Q: A lone methionine sits among acidic side chains at this site on the archaeal ribonuclease VapC, our target. What does that surface ask of a 67-residue minibinder?

Target sequence: MFCLDANVWVYYLDADLPEHEDVAPQVDALLATEPLFTTTVLQMEVVHYLANTLAESGSTVGEFLSLRDTTVADLTTADVEMGADLLHEYPNAGIGGRDATVLAAMERYGIERLWTHDGAFAEVAKEEGYIVHDPTKGSVPDDLDTLDDGDSPNDG

Starting binder: MSEEKREHLERRANFAMMFIYAANGGQISDEELKARTLRRARRKYSKKYSEANLRAAVEYALVKLRQ

Computed backbone of the complex, before any changes:
Amino acid sequence: MFCLDANVWVYYLDADLPEHEDVAPQVDALLATEPLFTTTVLQMEVVHYLANTLAESGSTVGEFLSLRDTTVADLTTADVEMGADLLHEYPNAGIGGRDATVLAAMERYGIERLWTHDGAFAEVAKEEGYIVHDPTKGSVPDDLDTLDDGDSPNDG
Amino acid sequence: MSEEKREHLERRANFAMMFIYAANGGQISDEELKARTLRRARRKYSKKYSEANLRAAVEYALVKLRQ
């Protein structure tokens, strides 16, 4: 199960962006083969971009919010508490509260895999033990094909 | 392992254990709770930390939970 950061969704959904060419085939392949994880905070960030940037964004927003095989985490007080701890541990890393809540929700659900272009977020996520891929930088990571079925979220 | 790395690993083990504990409604034995937390820690951290360090962090998390 994979979490896509808001910037990855934006590059996928906005074909006018130069990053779209590298990102779109990878996200297409991921959507065809893997379940997704997202948060309501990430969804709102993407919706905000689409509403302000795309002409006639309503259909794109509707399609994005109704994606199949997607687990959506609500923001919880526990996520805010873990997010505050992460910000305290990484005060100069350049991550924001939204980034911290994404990692908190991923931890709560046992999600290990993050796609993001944000270098500061990627470095904190790697230090926290997440497997991070930047789809603007080339191929899907080698370990996409090697997911174990141990205590992962699909033990369920 | 540096003190900072140990404290970081302890905090992550504590968060993982707290979530596993809550997800089971507090209806989970200490042994099963440690085992599940350790398997999760191995998946995330085995390339960065020794098995001994992972086990120590999980034991710390359990002590912390039961305080």
């Amino acid at each position: 199960m994979f979490c896509l950061d808001a910037n990855v969704w934006v590059y996928y959904l906005d074909a006018d962006l130069p990053e779209h060419e590298d990102v779109a085939p990878q996200v297409d392949a991921l959507l065809a083969t893997e379940p997704l994880f997202t948060t309501t905070v990430l969804q709102m960030e993407v919706v905000h971009y689409l509403a302000n940037t795309l002409a006639e964004s309503g259909s794109t927003v509707g399609e994005f919010l109704s994606l199949r095989d997607t687990t959506v985490a609500d923001l919880t007080t526990a996520d805010v508490e873990m997010g505050a701890d992460l910000l305290h541990e990484y005060p100069n890393a350049g991550i924001g509260g939204r980034d911290a809540t994404v990692l908190a929700a991923m931890e709560r659900y046992g999600i290990e895999r993050l796609w993001t272009h944000d270098g500061a977020f990627a470095e904190v996520a790697k230090e926290e033990g997440y497997i991070v891929h930047d789809p603007t930088k080339g191929s899907v990571p080698d370990d996409l094909d090697t997911l174990d079925d141990g205590d992962s979220p699909n033990d369920g | 392992m540096s003190e900072e790395k140990r404290e970081h690993l302890e905090r992550r083990a504590n968060f993982a254990m707290m979530f596993i504990y809550a997800a089971n409604g507090g209806q989970i034995s200490d042994e099963e709770l440690k085992a599940r937390t350790l398997r999760r820690a191995r998946r995330k951290y085995s390339k960065k930390y020794s098995e001994a360090n992972l086990r120590a962090a999980v034991e710390y998390a359990l002590v912390k939970l039961r305080q």

A: Every structure and binding outcome here is a computational prediction, not a measured result. Initially, the binder's first helix lays Phe15 and Phe19 against that methionine, the target's Met82, while basic residues on helices 1 and 2 pair with the target's acids.

Q: Trial 1 makes the binder swaps His8Arg, Phe15Asp and Arg39Val. What happens?

A: The modelled interaction gets much weaker. Phe15 rests against the target's Met82 and Asp85, so aspartate probably trades packing for repulsion. The variant has no reliable pose to confirm this.

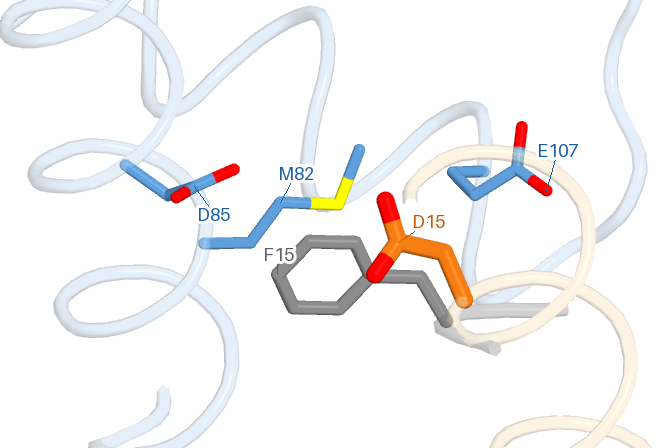
Phe15Asp overlaid on the starting pose near target Met82 and Asp85, with the old side chain gray, the new one orange and target residues blue. Here and below, any dashes link polar atoms that lie close in one sampled model; the text goes by what most predictions agree on, which may be fewer bonds.

Q: What about Arg12Met, Arg36Met and Arg39Leu in trial 2?

A: A large predicted loss. Of these arginines, only Arg12 steadily touches the target, forming salt bridges with Asp85, Glu89 and Glu128. The new contacts are uncertain, but neutral methionine cannot replace those bridges.

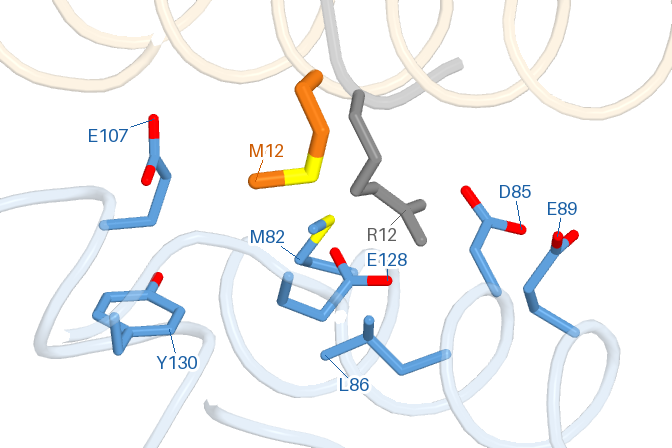
Arg12Met with target Asp85, Glu89 and Glu128.

Q: Trial 3 brings His8Trp, Ala16Tyr and Arg43Tyr. How do they fare?

A: They are expected to hurt. In the current lead, His8 hydrogen-bonds to the target's Glu128, Ala16 grazes Glu107 and Arg43 pairs with Glu112. Added bulk or lost charge could be responsible.

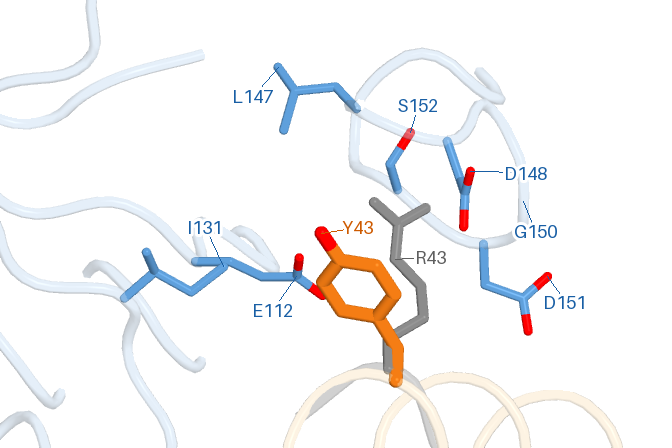
Arg43Tyr overlaid on the starting pose near target Glu112.

Q: And His8Glu, Phe15Arg and Phe19Lys in trial 4?

A: The calculation strongly disfavors them. Glu8 may repel the target's Glu128, and Lys19 puts a charge where phenylalanine lies against Ala78, Met82, Glu107 and Arg108. With the swaps combined and the pose unresolved, none can be singled out.

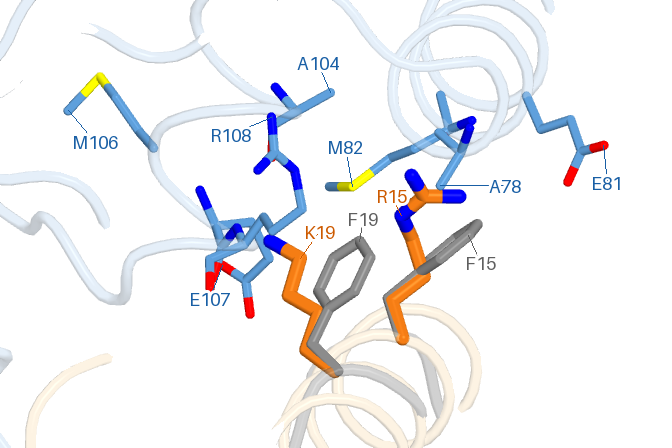
Phe19Lys and Phe15Arg overlaid on the starting pose near target Ala78, Met82 and Arg108.

Q: What comes of trial 5, with Arg11Met, Phe15Val and Arg43Leu?

A: A much weaker modelled interaction. Arg11 and Arg43 pair with the target's Glu89 and Glu112, respectively, which nonpolar replacements cannot do. Valine may also be too short to reach Met82.

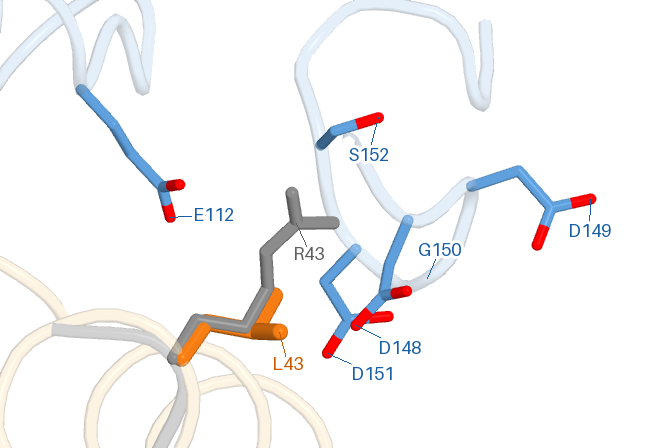
Arg43Leu overlaid on the starting pose near target Glu112.

Q: Trial 6 combines Arg11Tyr, Phe15Lys and Arg36Tyr. The outcome?

A: A predicted loss. Lysine might suit the target's Asp85, but the set removes both Phe15's ring and Arg11's bridge to Glu89, and no dependable new arrangement emerges.

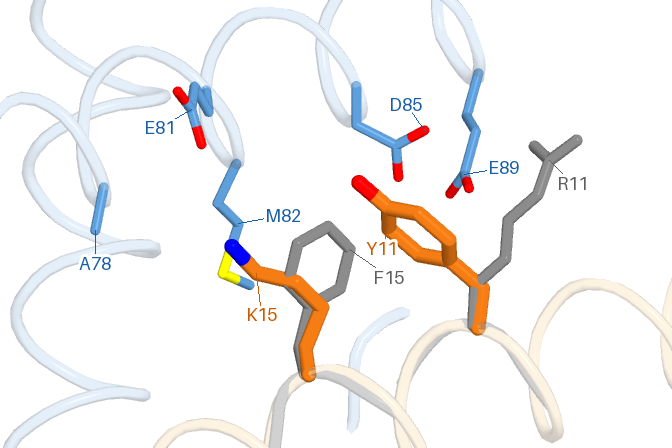
Phe15Lys and Arg11Tyr overlaid on the starting pose near target Met82, Asp85 and Glu89.

Q: How about Arg39Glu, Arg43Ile, Lys44Glu and Lys48Tyr, all on helix 2, in trial 7?

A: These are expected to hurt badly. Arg43 pairs with the target's Glu112, and Lys44 with Glu107, while Lys48 hydrogen-bonds to the backbone of Lys126 and Glu127. Making this basic stretch acidic probably turns attraction into repulsion.

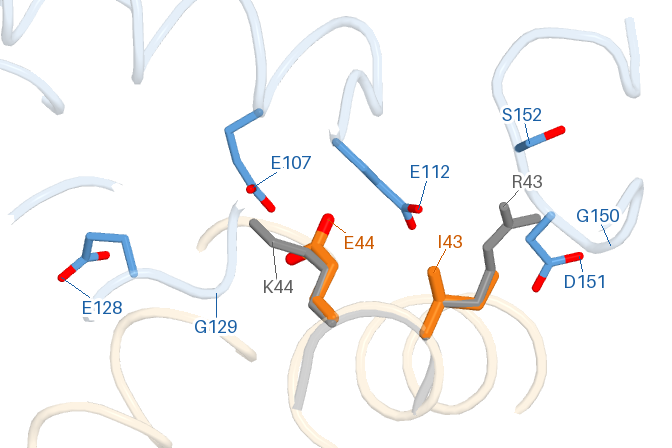
Lys44Glu and Arg43Ile overlaid on the starting pose near target Glu107 and Glu112.

Q: Where do His8Thr, Phe15Lys, Lys48Asp and Lys64Leu leave trial 8?

A: Disfavored by the calculation. Lys64, on helix 3, has no lasting target contact, so likelier causes are losing Phe15's packing or the hydrogen bonds from His8 and Lys48.

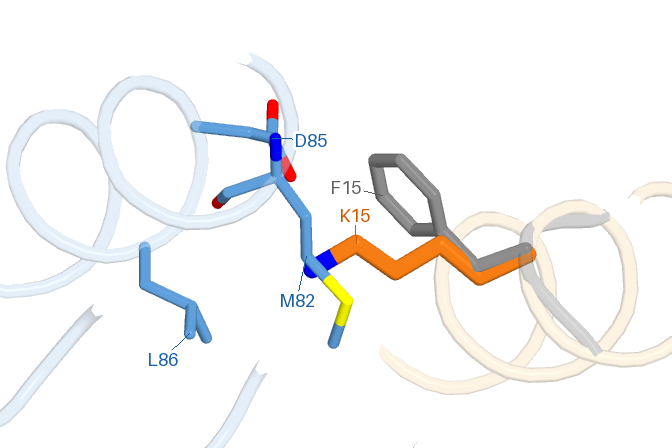
Phe15Lys overlaid on the starting pose near target Met82, Asp85 and Leu86.

Q: Trial 9 has Ala16Met, Arg39Asn and Lys44Asn. What follows?

A: The predicted loss is large. Lys44 bridges to the target's Glu107, lies against Gly129 and hydrogen-bonds to Tyr130. Asparagine, shorter and neutral, seems unlikely to do all that, though its placement is uncertain.

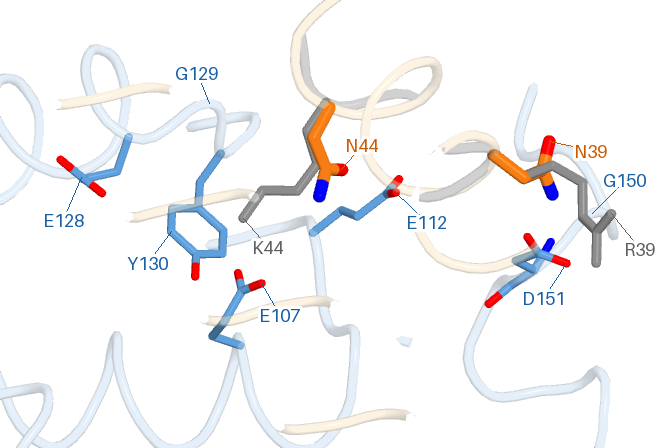
Lys44Asn and Arg39Asn overlaid on the starting pose near target Glu107, Gly129 and Tyr130.

Q: And trial 10, with Ala16Lys, Phe19Met and Lys44Met?

A: The modelled interaction gets weaker. Methionine could preserve some packing at either position, but at 44 it cannot pair with the target's Glu107. That is plausibly one cost, though Lys16 may contribute too.

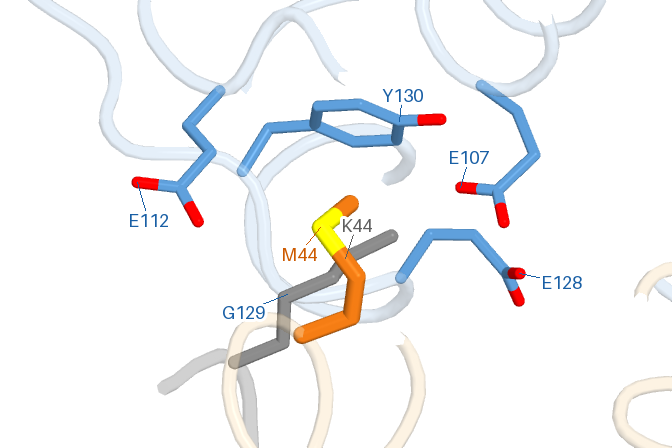
Lys44Met with target Glu107, Gly129 and Tyr130.

Q: What do His8Asn, Arg39Lys, Arg43Leu and Lys44Leu do in trial 11?

A: They are expected to hurt, so the starting design remains the current lead. The leucines give up the salt bridges to the target's Glu112 and Glu107. Like the preceding variants, this one cannot be placed confidently.

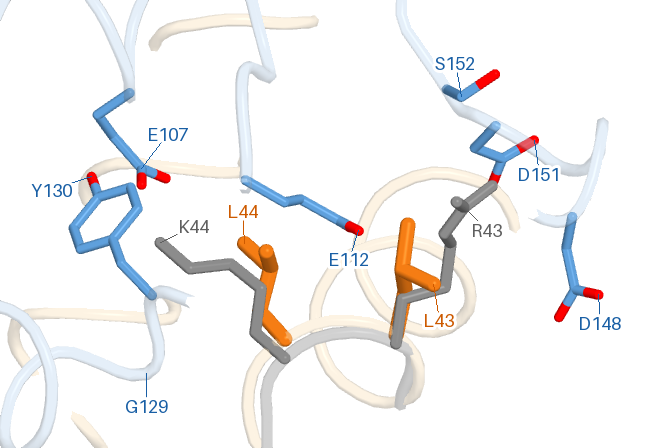
Lys44Leu and Arg43Leu overlaid on the starting pose near target Glu107 and Glu112.

Q: Trial 12 brings His8Lys, Phe15Arg and Phe19Gln. How do they fare?

A: They give a large predicted gain, and this becomes the current lead. Lys8 pairs with the target's Glu127, replacing histidine's hydrogen bond to Glu128. Arg15 still touches Met82, adds Leu86 and bridges to Asp85, Glu89 and Glu128; its hydrocarbon stem and charged tip seem suited to that mixed patch. Gln19 keeps phenylalanine's packing partners and hydrogen-bonds to Asp79 and the Ala104 backbone.

The pose shifts, and the binder's Arg12 releases Asp85 while Lys48 leaves the Glu127 backbone. Phe15Arg also appears in trial 4, so its companions evidently matter.

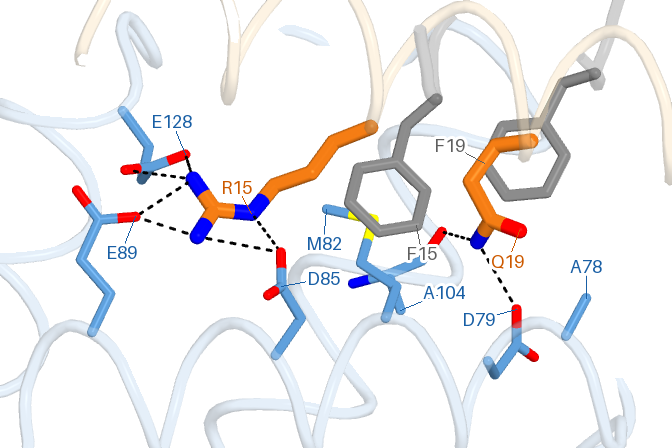
Phe19Gln and Phe15Arg with target Asp79, Met82, Asp85, Glu89 and Glu128.

Q: What about Lys8Glu, Arg12Ile and Arg15Gln in trial 13?

A: The modelled interaction becomes much weaker than the current lead's. There, Arg12 pairs with the target's Glu127 and Glu128 and hydrogen-bonds to Tyr90. All three swaps remove positive charge facing acids, which probably explains why no clear pose remains.

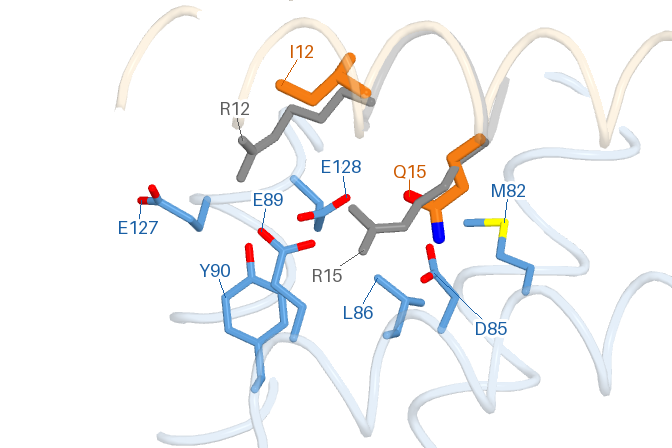
Arg15Gln and Arg12Ile overlaid on the current lead's pose near target Asp85, Glu127 and Glu128.

Q: Trial 14 combines Lys8Arg, Arg15Lys, Ala22Gly and Arg40Glu. The result?

A: Strongly disfavored by the calculation. Arg40 holds the target's Glu107 by both side chain and backbone, and glutamate would likely repel it. Lysine at 15 may also span the acids less well than arginine's broad tip.

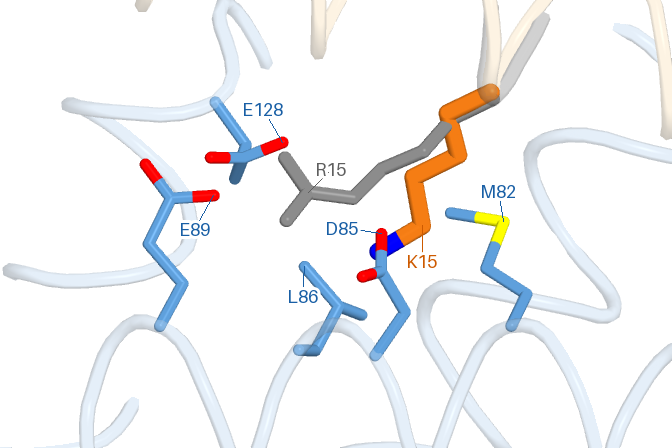
Arg15Lys overlaid on the current lead's pose near target Asp85, Glu89 and Glu128.

Q: And Arg11Tyr, Arg12Gln and Arg15Asp in trial 15?

A: A large predicted loss. These arginines together engage the target's Asp85, Glu89, Glu127 and Glu128. Neutralizing two and reversing the third plausibly undoes the charge match along helix 1.

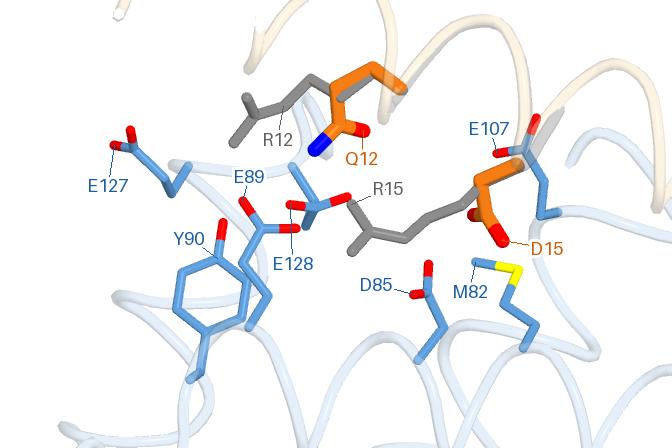
Arg15Asp and Arg12Gln overlaid on the current lead's pose near target Asp85, Glu89 and Glu128.

Q: How does trial 16 go, with Ala22Leu, Arg40His and Lys44Arg?

A: It is expected to hurt greatly. Arg40 and Lys44 both pair with the target's Glu107. Histidine is shorter and mostly neutral, arginine may fit differently from lysine, and leucine could crowd the target's Ala78, which Ala22 only brushes. No trustworthy pose separates these possibilities.

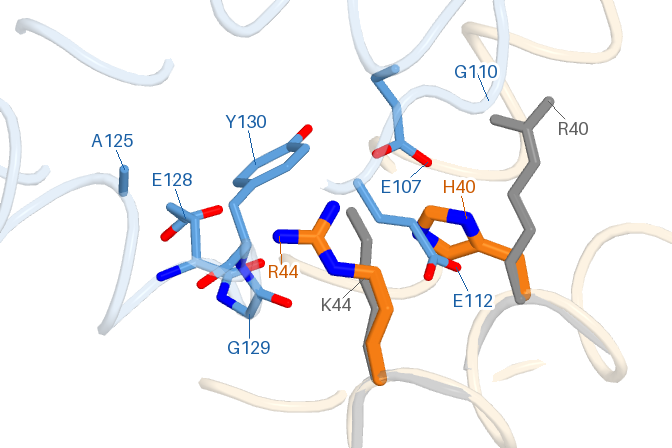
Lys44Arg and Arg40His overlaid on the current lead's pose near target Glu107 and Gly129.

Q: Trial 17 has Ala16Ile, Ala23Gly and Tyr45Phe. What follows?

A: The modelled interaction gets much stronger, and all three swaps enter the current lead. Ile16 rests against the target's Glu107, which alanine hardly reaches, while Gly23 largely gives up contact with Arg108. Phe45 loses tyrosine's hydrogen bond to the Glu128 backbone but covers both Glu128 and Gly129.

The binder's Lys44 now bonds to that backbone, and Arg15 adds packing against Asp85. A closer fit may explain the gain, but no swap is isolated.

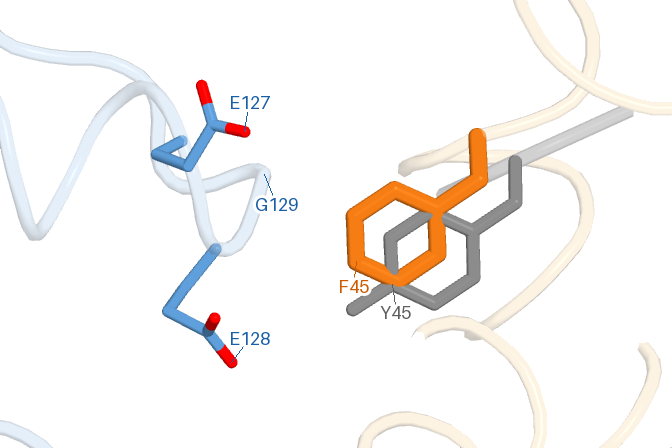
Tyr45Phe with target Glu127, Glu128 and Gly129.

Q: What do Gln19Met, Ser50Thr, Glu51Asp and Ala61Val do in trial 18?

A: The calculation favors them, and all are kept. Met19 gives up glutamine's hydrogen bonds but nestles against the target's Ala78, Asp79, Met82, Ala104, Glu107 and Arg108, suggesting that a flexible nonpolar chain suits this patch. The other swaps, in a loop and helix 3, make no persistent target contact, so contacts cannot explain any share they have.

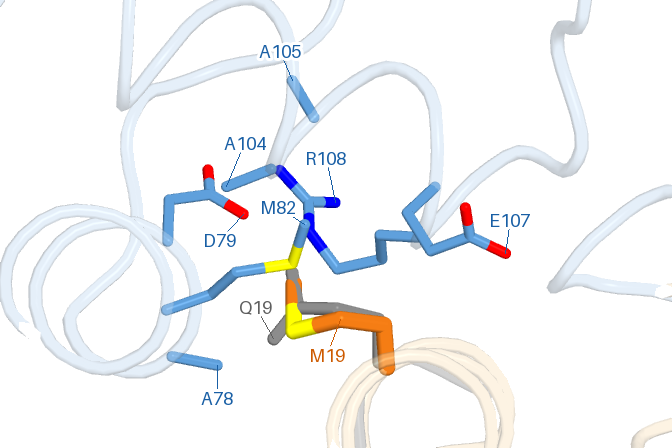
Gln19Met with target Ala78, Asp79, Met82, Ala104, Glu107 and Arg108.

Q: Which design comes out best overall?

A: The one from trial 18, a large predicted gain over the start, with a confidently modelled interface. It carries His8Lys, Phe15Arg, Ala16Ile, Phe19Met, Ala23Gly, Tyr45Phe, Ser50Thr, Glu51Asp and Ala61Val.

Final binder: MSEEKREKLERRANRIMMMIYAGNGGQISDEELKARTLRRARRKFSKKYTDANLRAAVEYVLVKLRQ

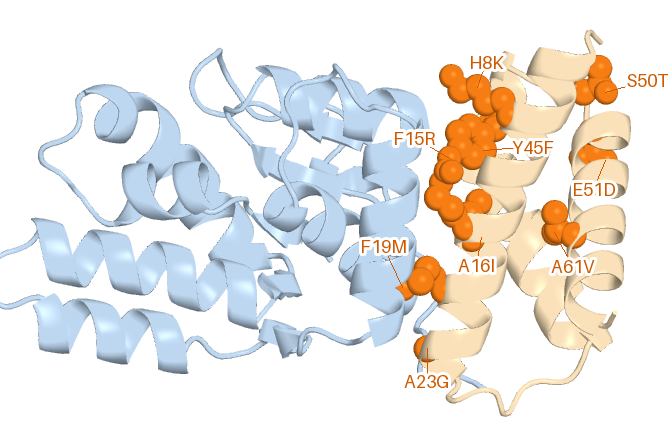
The final complex, with the target pale blue, the binder pale orange and side chains that differ from the start as orange spheres.

Q: So what does this target want from a binder?

A: The predictions favor long, positive side chains facing its acids. On binder helix 1, Lys8, Arg11, Arg12 and Arg15 meet the target's Asp85, Glu89, Glu127 and Glu128 cluster. On helix 2, Arg40 and Lys44 meet Glu107, Arg43 meets Glu112 and Lys48 meets Glu127.

They also favor nonpolar packing alongside those charges: Met19 by the target's Met82, where glutamine also fits, and Phe45 over Glu128 and Gly129. They disfavor sets that put acids at binder positions 8, 15, 40, 44 or 48, or strip the charge from 11, 12, 43 or 44. Because the swaps always come in groups, each single-position preference remains an inference.